# Reshaping a minibinder for a beta-lactamase hydrolase-like protein

The target is a beta-lactamase hydrolase-like protein phosphatase-like domain-containing protein from Gammaproteobacteria.

Target sequence: MKMWMALLVVLVAPLSWGANEMFAENRYVGGQPSAADLQRLAASGVRHVINLRPAAEQAGYDESAAVTAEGMQYHNLPVAGAADISFANAQALDALLADIGDEPVLLHCASGNRVGALMALRAAMQGQDDESAIAEGRRWGMTRLEPVVRQRLQEQDCLIAMKSPC

Starting binder: MSPLEEFEEFLEELKRRYERDSSLGMLVEYLLRRLEESFREELEEPRSPEEEERLAREYEERAEAAVERAEREVRQ

Structure prediction before any mutation:
Amino acid sequence: MKMWMALLVVLVAPLSWGANEMFAENRYVGGQPSAADLQRLAASGVRHVINLRPAAEQAGYDESAAVTAEGMQYHNLPVAGAADISFANAQALDALLADIGDEPVLLHCASGNRVGALMALRAAMQGQDDESAIAEGRRWGMTRLEPVVRQRLQEQDCLIAMKSPC
Amino acid sequence: MSPLEEFEEFLEELKRRYERDSSLGMLVEYLLRRLEESFREELEEPRSPEEEERLAREYEERAEAAVERAEREVRQ
């Protein structure tokens, strides 16, 4: 009888973890954390939470209070939907990140999609070309909002160039 | 100085006004960079000096309008 059992273990890990894994140096990204997730993140050294969900988008608990109880700072930048995927909100997100500096931070919304969309617009403003900016947004969790981001990029070029009807 | 050089100097002054503004600085620089690229493309076609000057003034107005629009959007 052949013993090949050692290989099984490898493929258990994809997305079996809850939301909010470390994405990059001092940056965590994902969907809505539970209160238990916030405790683990604080214990791992996270010091800030940036929540893109509007207050009306209930999380089932008082996230601000839970974040503060763990000794972290809570920031809310409400992004309700496609209309709020804007350069102004990407600028506001950048300003929050600049204030936080290198301190560990979780960025989240319901699924991470809105975080990724704003990070794409931020990358474009930082000088990346549109396709590189879109790729950065996908790295941060952008999925179904990619067409919205492409539309925002195109709208800005149209308004500035004034070569065609906008 | 050429109309392009005057326009570039105008943009640099406008950028400096916002360069330490953490709420607008990155957006303003992005908009003005895209606008400068658009102006350079317009100048690829032959134009008289008077036409270039007129275009430069038009683009200065567009730059100010773009910054004003950005300020309104950020302020909400």

Every structure and outcome here is computed, and none is measured.

## Helix 2 and its neighbours

In the first round, what comes of changing the binder's methionine 26 to leucine and leucine 31 to proline?

Result: The pair is predicted to be advantageous and gives us the working design. Leu26 keeps the backbone hydrogen bond to the target's Gln91 and still rests against Asp94 and Met125, while its packing shifts from Gln91 to Gln126. Pro31 meets the target's Ile160 instead of Gln156, which the binder's Tyr30 picks up. The binder's Leu27 trades its hydrogen bond to Gln91 for packing against that residue and Ala88, and Val74 loses its hold on Ala88. Proline usually strains a helix, so it may be reseating this one, but neither swap is tested alone.

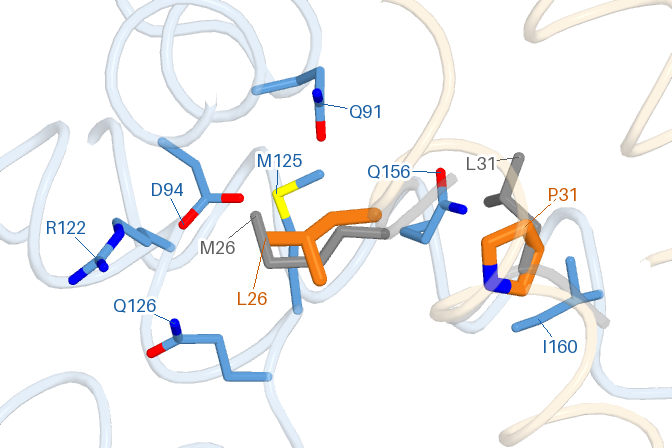
Leu26 and Pro31 near the target's Gln91, Met125 and Ile160, with old side chains gray, new ones orange and target residues blue. Each close-up shows one of several predicted models, with close polar atoms joined by dashes; a bond that most other predictions lack is treated as absent in the text.

What about proline 31 to serine, arginine 34 to asparagine, glutamate 45 to tyrosine and arginine 62 to tryptophan?

Result: This set is predicted to be severely damaging, with no reliable binding pose. Arg34 forms salt bridges with the target's Asp130 and Asp157, which neutral asparagine cannot do. Arg62 donates a hydrogen bond to the target's Ala161 backbone. Losing either arginine could contribute.

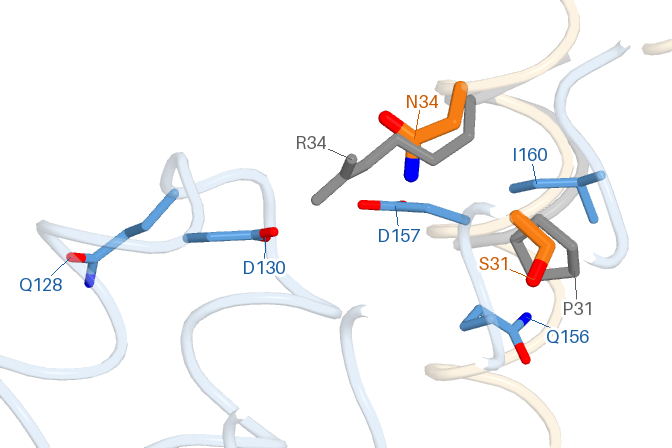
Ser31 and Asn34, overlaid on the earlier pose, near the target's Asp130, Asp157 and Ile160.

How does the binder fare with tyrosine 30 to arginine and proline 31 to leucine?

Result: The combination is predicted to be highly damaging, and its placement becomes uncertain. Tyr30 lies against the target's Phe87, Ala124, Met125 and Gln156, a largely nonpolar patch that suits a ring better than a charge. Leu31 only restores the starting residue, so suspicion falls mainly on Arg30.

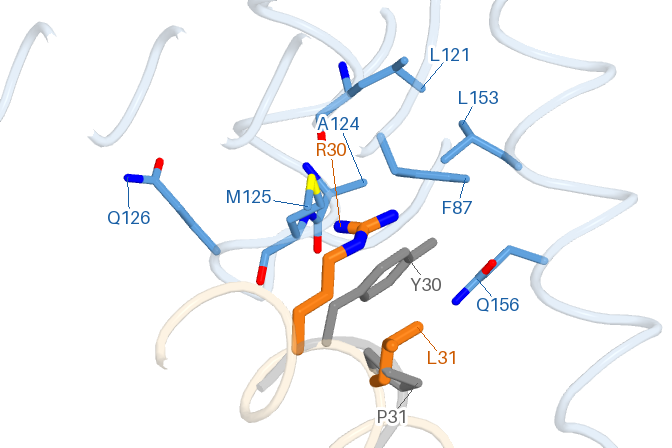
Arg30 and Leu31, overlaid on the earlier pose, near the target's Phe87, Met125 and Gln156.

What follows from leucine 26 to asparagine and glutamate 45 to alanine?

Result: These swaps are predicted to be damaging. The binder adopts a different pose, with Asn26 against the target's Ala88. Position 45, in a loop, has no lasting contact in either form, so the likelier cause is that small, polar asparagine cannot replace leucine against the target's Met125.

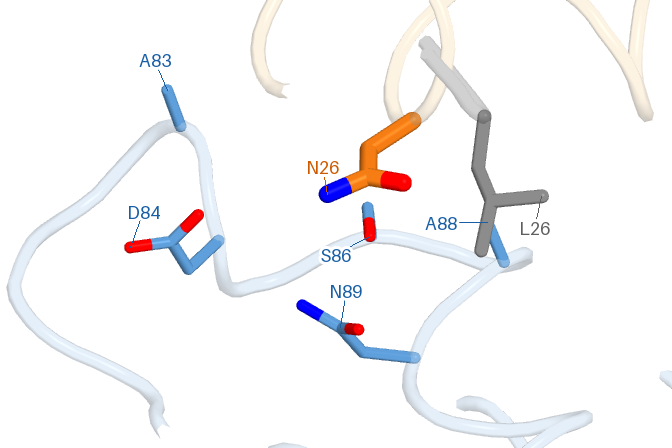
Asn26 near the target's Ser86 and Ala88, with the old binder overlaid on the new pose.

## The ends and face of helix 2

What happens with serine 23 to phenylalanine and glutamate 42 to lysine?

Result: Together they are predicted to be very damaging, and no dependable pose emerges. Loop residue Ser23 only grazes the target's Gln91, as Glu42 does its Lys163. A bulky ring might crowd the loop, but such light contacts leave the outcome unexplained.

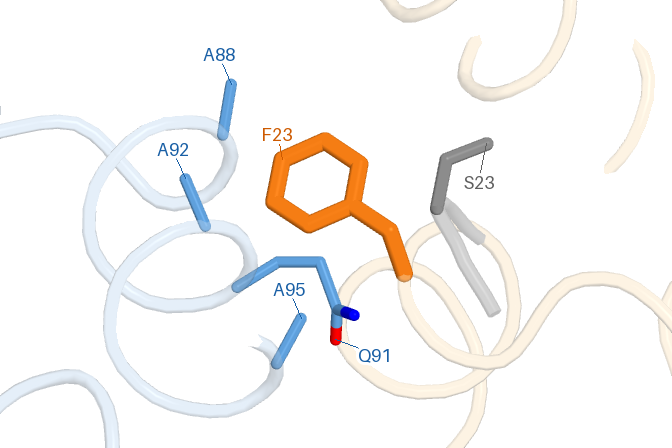
Phe23, overlaid on the earlier pose, near the target's Gln91 and Ala95.

How about leucine 27 to proline, tyrosine 30 to lysine, serine 38 to alanine and glutamate 58 to valine?

Result: The group is predicted to be severely damaging, leaving the binder without a credible position. Leu27 and Tyr30 both cover the target's Phe87 and Met125, so replacing them probably strips away central hydrophobic packing. Ser38 and Glu58 have little or no contact to lose.

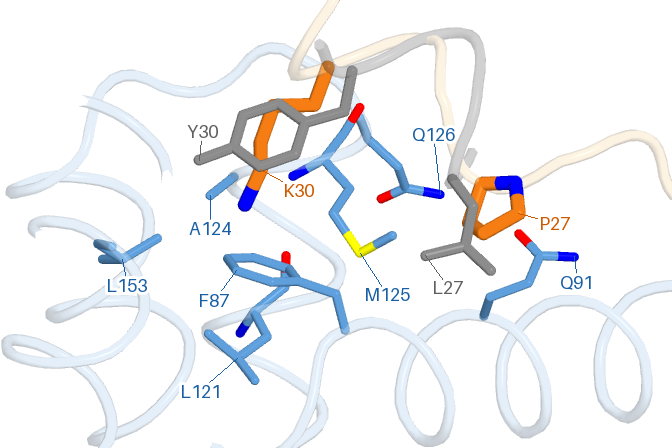
Pro27 and Lys30, overlaid on the earlier pose, near the target's Phe87 and Met125.

What is the effect of leucine 27 to phenylalanine and serine 38 to aspartate?

Result: This pairing is predicted to be highly damaging, with no trustworthy complex. Leu27 fits among the target's Phe87, Ala88, Gln91 and Met125, where a rigid ring may be too large. Ser38 has no regular target contact, though aspartate could weaken its helix.

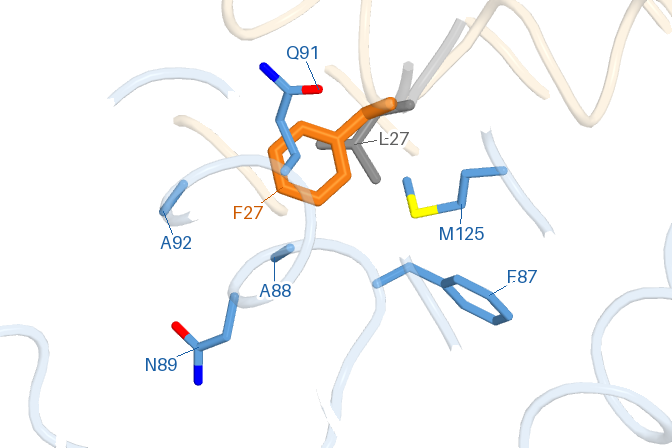
Phe27, overlaid on the earlier pose, near the target's Phe87, Ala88 and Gln91.

What comes of glycine 25 to lysine and leucine 27 to isoleucine?

Result: The two are predicted to be advantageous, and both enter the working design. Ile27 keeps the packing against the target's Phe87, Gln91 and Met125, gives up Ala88, and regains the backbone hydrogen bond to Gln91. Lys25 merely brushes Gln91, as glycine did, but lysine favors helices more. Better fit, a steadier helix or both could be responsible.

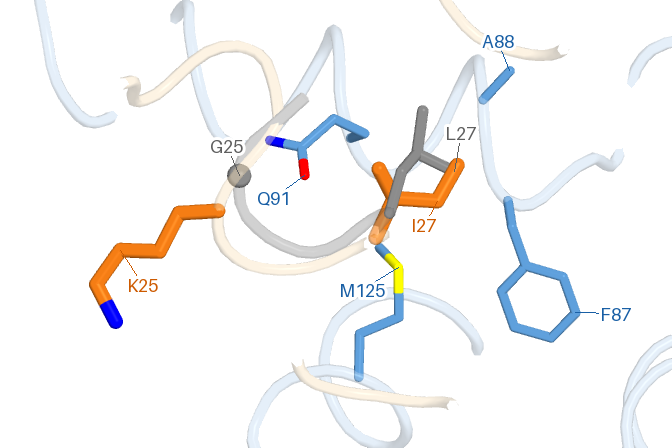
Lys25 and Ile27 near the target's Phe87, Gln91 and Met125.

## The turn between helices 2 and 3

How do glutamate 42 to arginine and glutamate 52 to arginine play out?

Result: Both charge reversals together are predicted to be tolerated, with no real change, and the working design stays as it is. Neither position holds a target contact before or after, which probably explains the indifference.

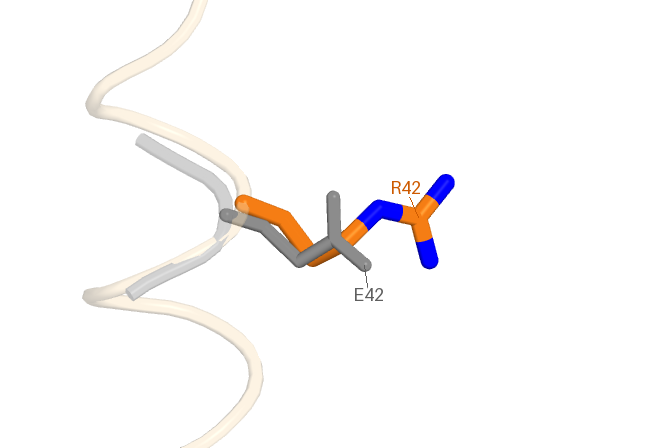
Arg42, with no target residue close enough to draw.

And glutamate 42 to arginine with proline 46 to alanine?

Result: This round is predicted to be neutral, and its swaps are not kept. Arg42 and loop residue Ala46, like their predecessors, form no lasting contact with the target.

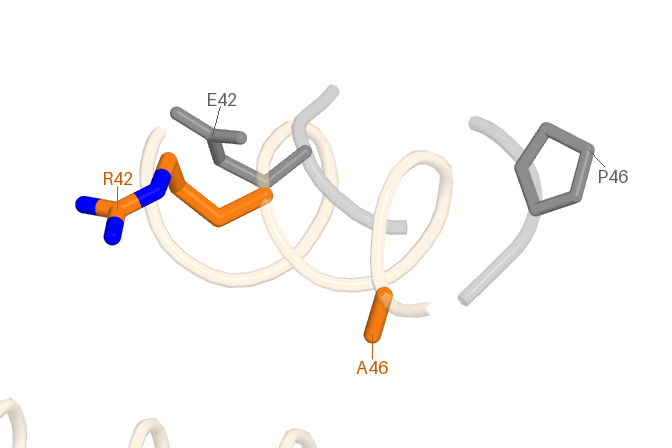
Arg42 and Ala46, with no target residue close enough to draw.

## Helix 2 and the flanking helices

What happens with leucine 26 to arginine and arginine 69 to lysine?

Result: The pair is predicted to be severely damaging, and the pose is no longer reliable. Although the target's Asp94 offers a nearby negative charge, position 26 also packs against Met125 and seems to prefer leucine's compact, nonpolar shape. The swap on helix 3 may also disturb Arg69's packing against the target's Leu159.

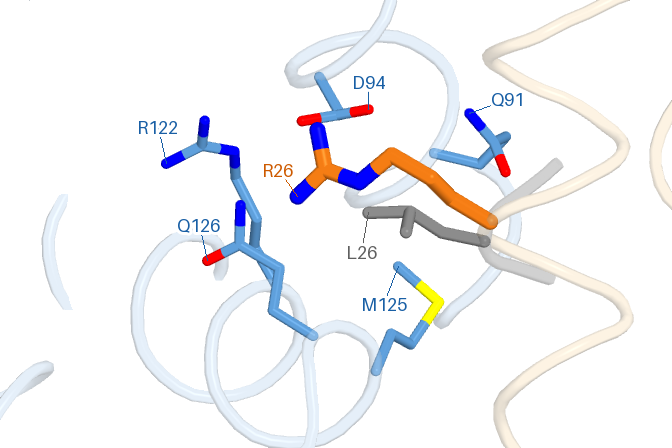
Arg26, overlaid on the earlier pose, near the target's Asp94, Arg122 and Met125.

What about leucine 35 to methionine and glutamate 73 to arginine?

Result: These changes are predicted to be very damaging, yielding no convincing pose. Leu35 leans on the target's Ile160, while Glu73 only skims its Phe87 and Ala88. Flexible methionine might pack less snugly, or arginine might crowd that edge, but the contacts do not settle it.

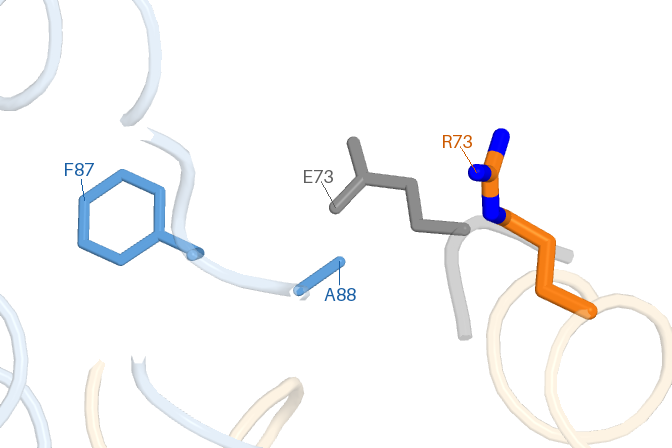
Arg73, overlaid on the earlier pose, near the target's Phe87 and Ala88.

How does the binder take leucine 24 to serine, leucine 26 to valine, proline 31 to phenylalanine and arginine 34 to histidine?

Result: The set is predicted to be highly damaging, with the binder's placement in doubt. Leu24 hardly meets the target, but the others all do. Valine may fall short of the target's Met125, phenylalanine may crowd Ile160, and mostly neutral histidine is a poor substitute in Arg34's salt bridges.

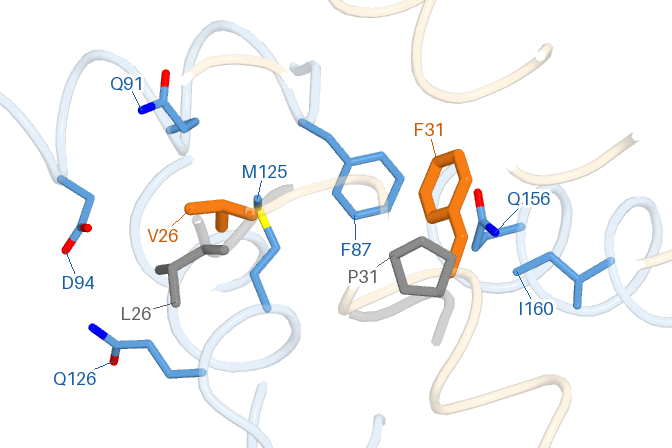
Val26 and Phe31 near the target's Met125, Gln156 and Ile160.

What follows from glutamate 9 to arginine, phenylalanine 10 to leucine, leucine 11 to valine and glutamate 42 to arginine?

Result: This combination is predicted to be advantageous, and the working design takes all of it. None of these positions has a persistent target contact, so the interface offers no direct explanation. Arg42 appeared in the neutral rounds, which hints that the helix 1 swaps matter, perhaps through the binder's own packing.

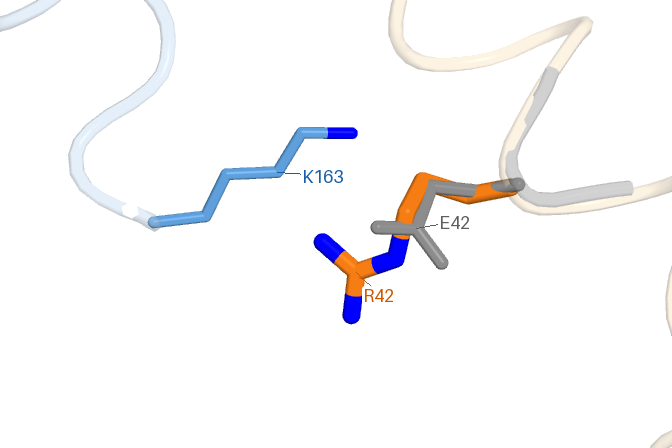
Arg42 near the target's Lys163.

What is the effect of tyrosine 30 to asparagine and valine 74 to tryptophan?

Result: Together they are predicted to be severely damaging, with no dependable pose. Asparagine is probably too small and polar to cover the target's Phe87, Ala124 and Met125. Tryptophan also adds bulk where Val74 just reaches the target's Ala88 and Gln91.

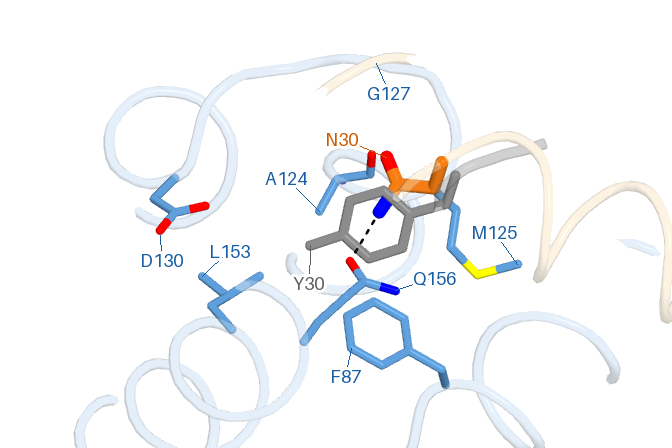
Asn30 near the target's Phe87, Ala124 and Met125.

How about tyrosine 30 to glutamate, proline 31 to valine, arginine 34 to lysine and arginine 62 to asparagine?

Result: The group is predicted to be very damaging, and no credible complex forms. Glu30 brings a charge to the nonpolar patch. Lys34 stays positive but lacks arginine's forked tip for pairing with the target's Asp157, and Asn62 may not reach its Ala161. Blame cannot be assigned to any one swap.

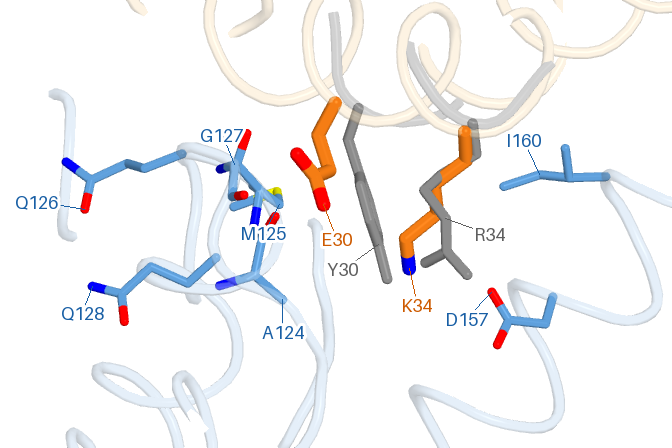
Glu30 and Lys34, overlaid on the earlier pose, near the target's Met125, Asp157 and Ile160.

## What this target wants

The best design carries Arg9, Leu10, Val11, Lys25, Leu26, Ile27, Pro31 and Arg42. It is predicted to be far better than the start, with a confidently modelled interface.

Final binder: MSPLEEFERLVEELKRRYERDSSLKLIVEYPLRRLEESFRERLEEPRSPEEEERLAREYEERAEAAVERAEREVRQ

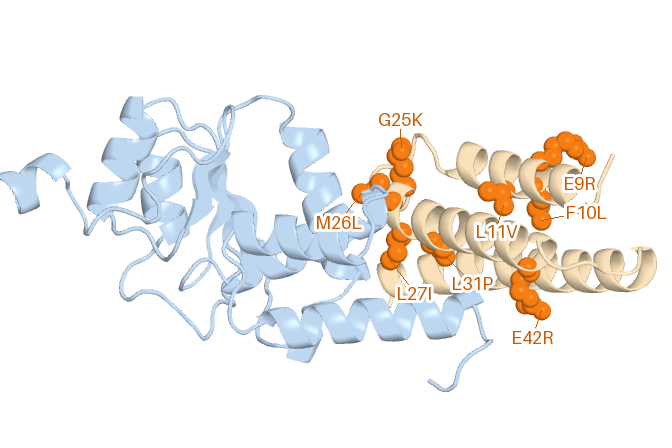
The final complex, with the target pale blue, the binder pale orange and changed side chains as orange spheres.

The predictions favor a hydrophobic face on helix 2. Leu26, Ile27 and Tyr30 surround the target's Met125, and the latter two also cover Phe87. That suggests medium aliphatic side chains at 26 and 27 and an aromatic ring at 30. The binder's Pro31 and Leu35 extend this face onto the target's Ile160.

Polar contacts frame the patch. The binder's Ser22, Leu26 and Ile27 make backbone hydrogen bonds to the target's Gln91. Its arginines look worth keeping: Arg34 pairs with the target's Asp157, Arg33 bonds to the backbone of Ala124 and Met125, and Arg62 to that of Ala161.

The predictions disfavor charged or small polar residues at 26 and 30, proline or phenylalanine at 27, and replacing Arg34 or Arg62, although each of these was tested only alongside other swaps.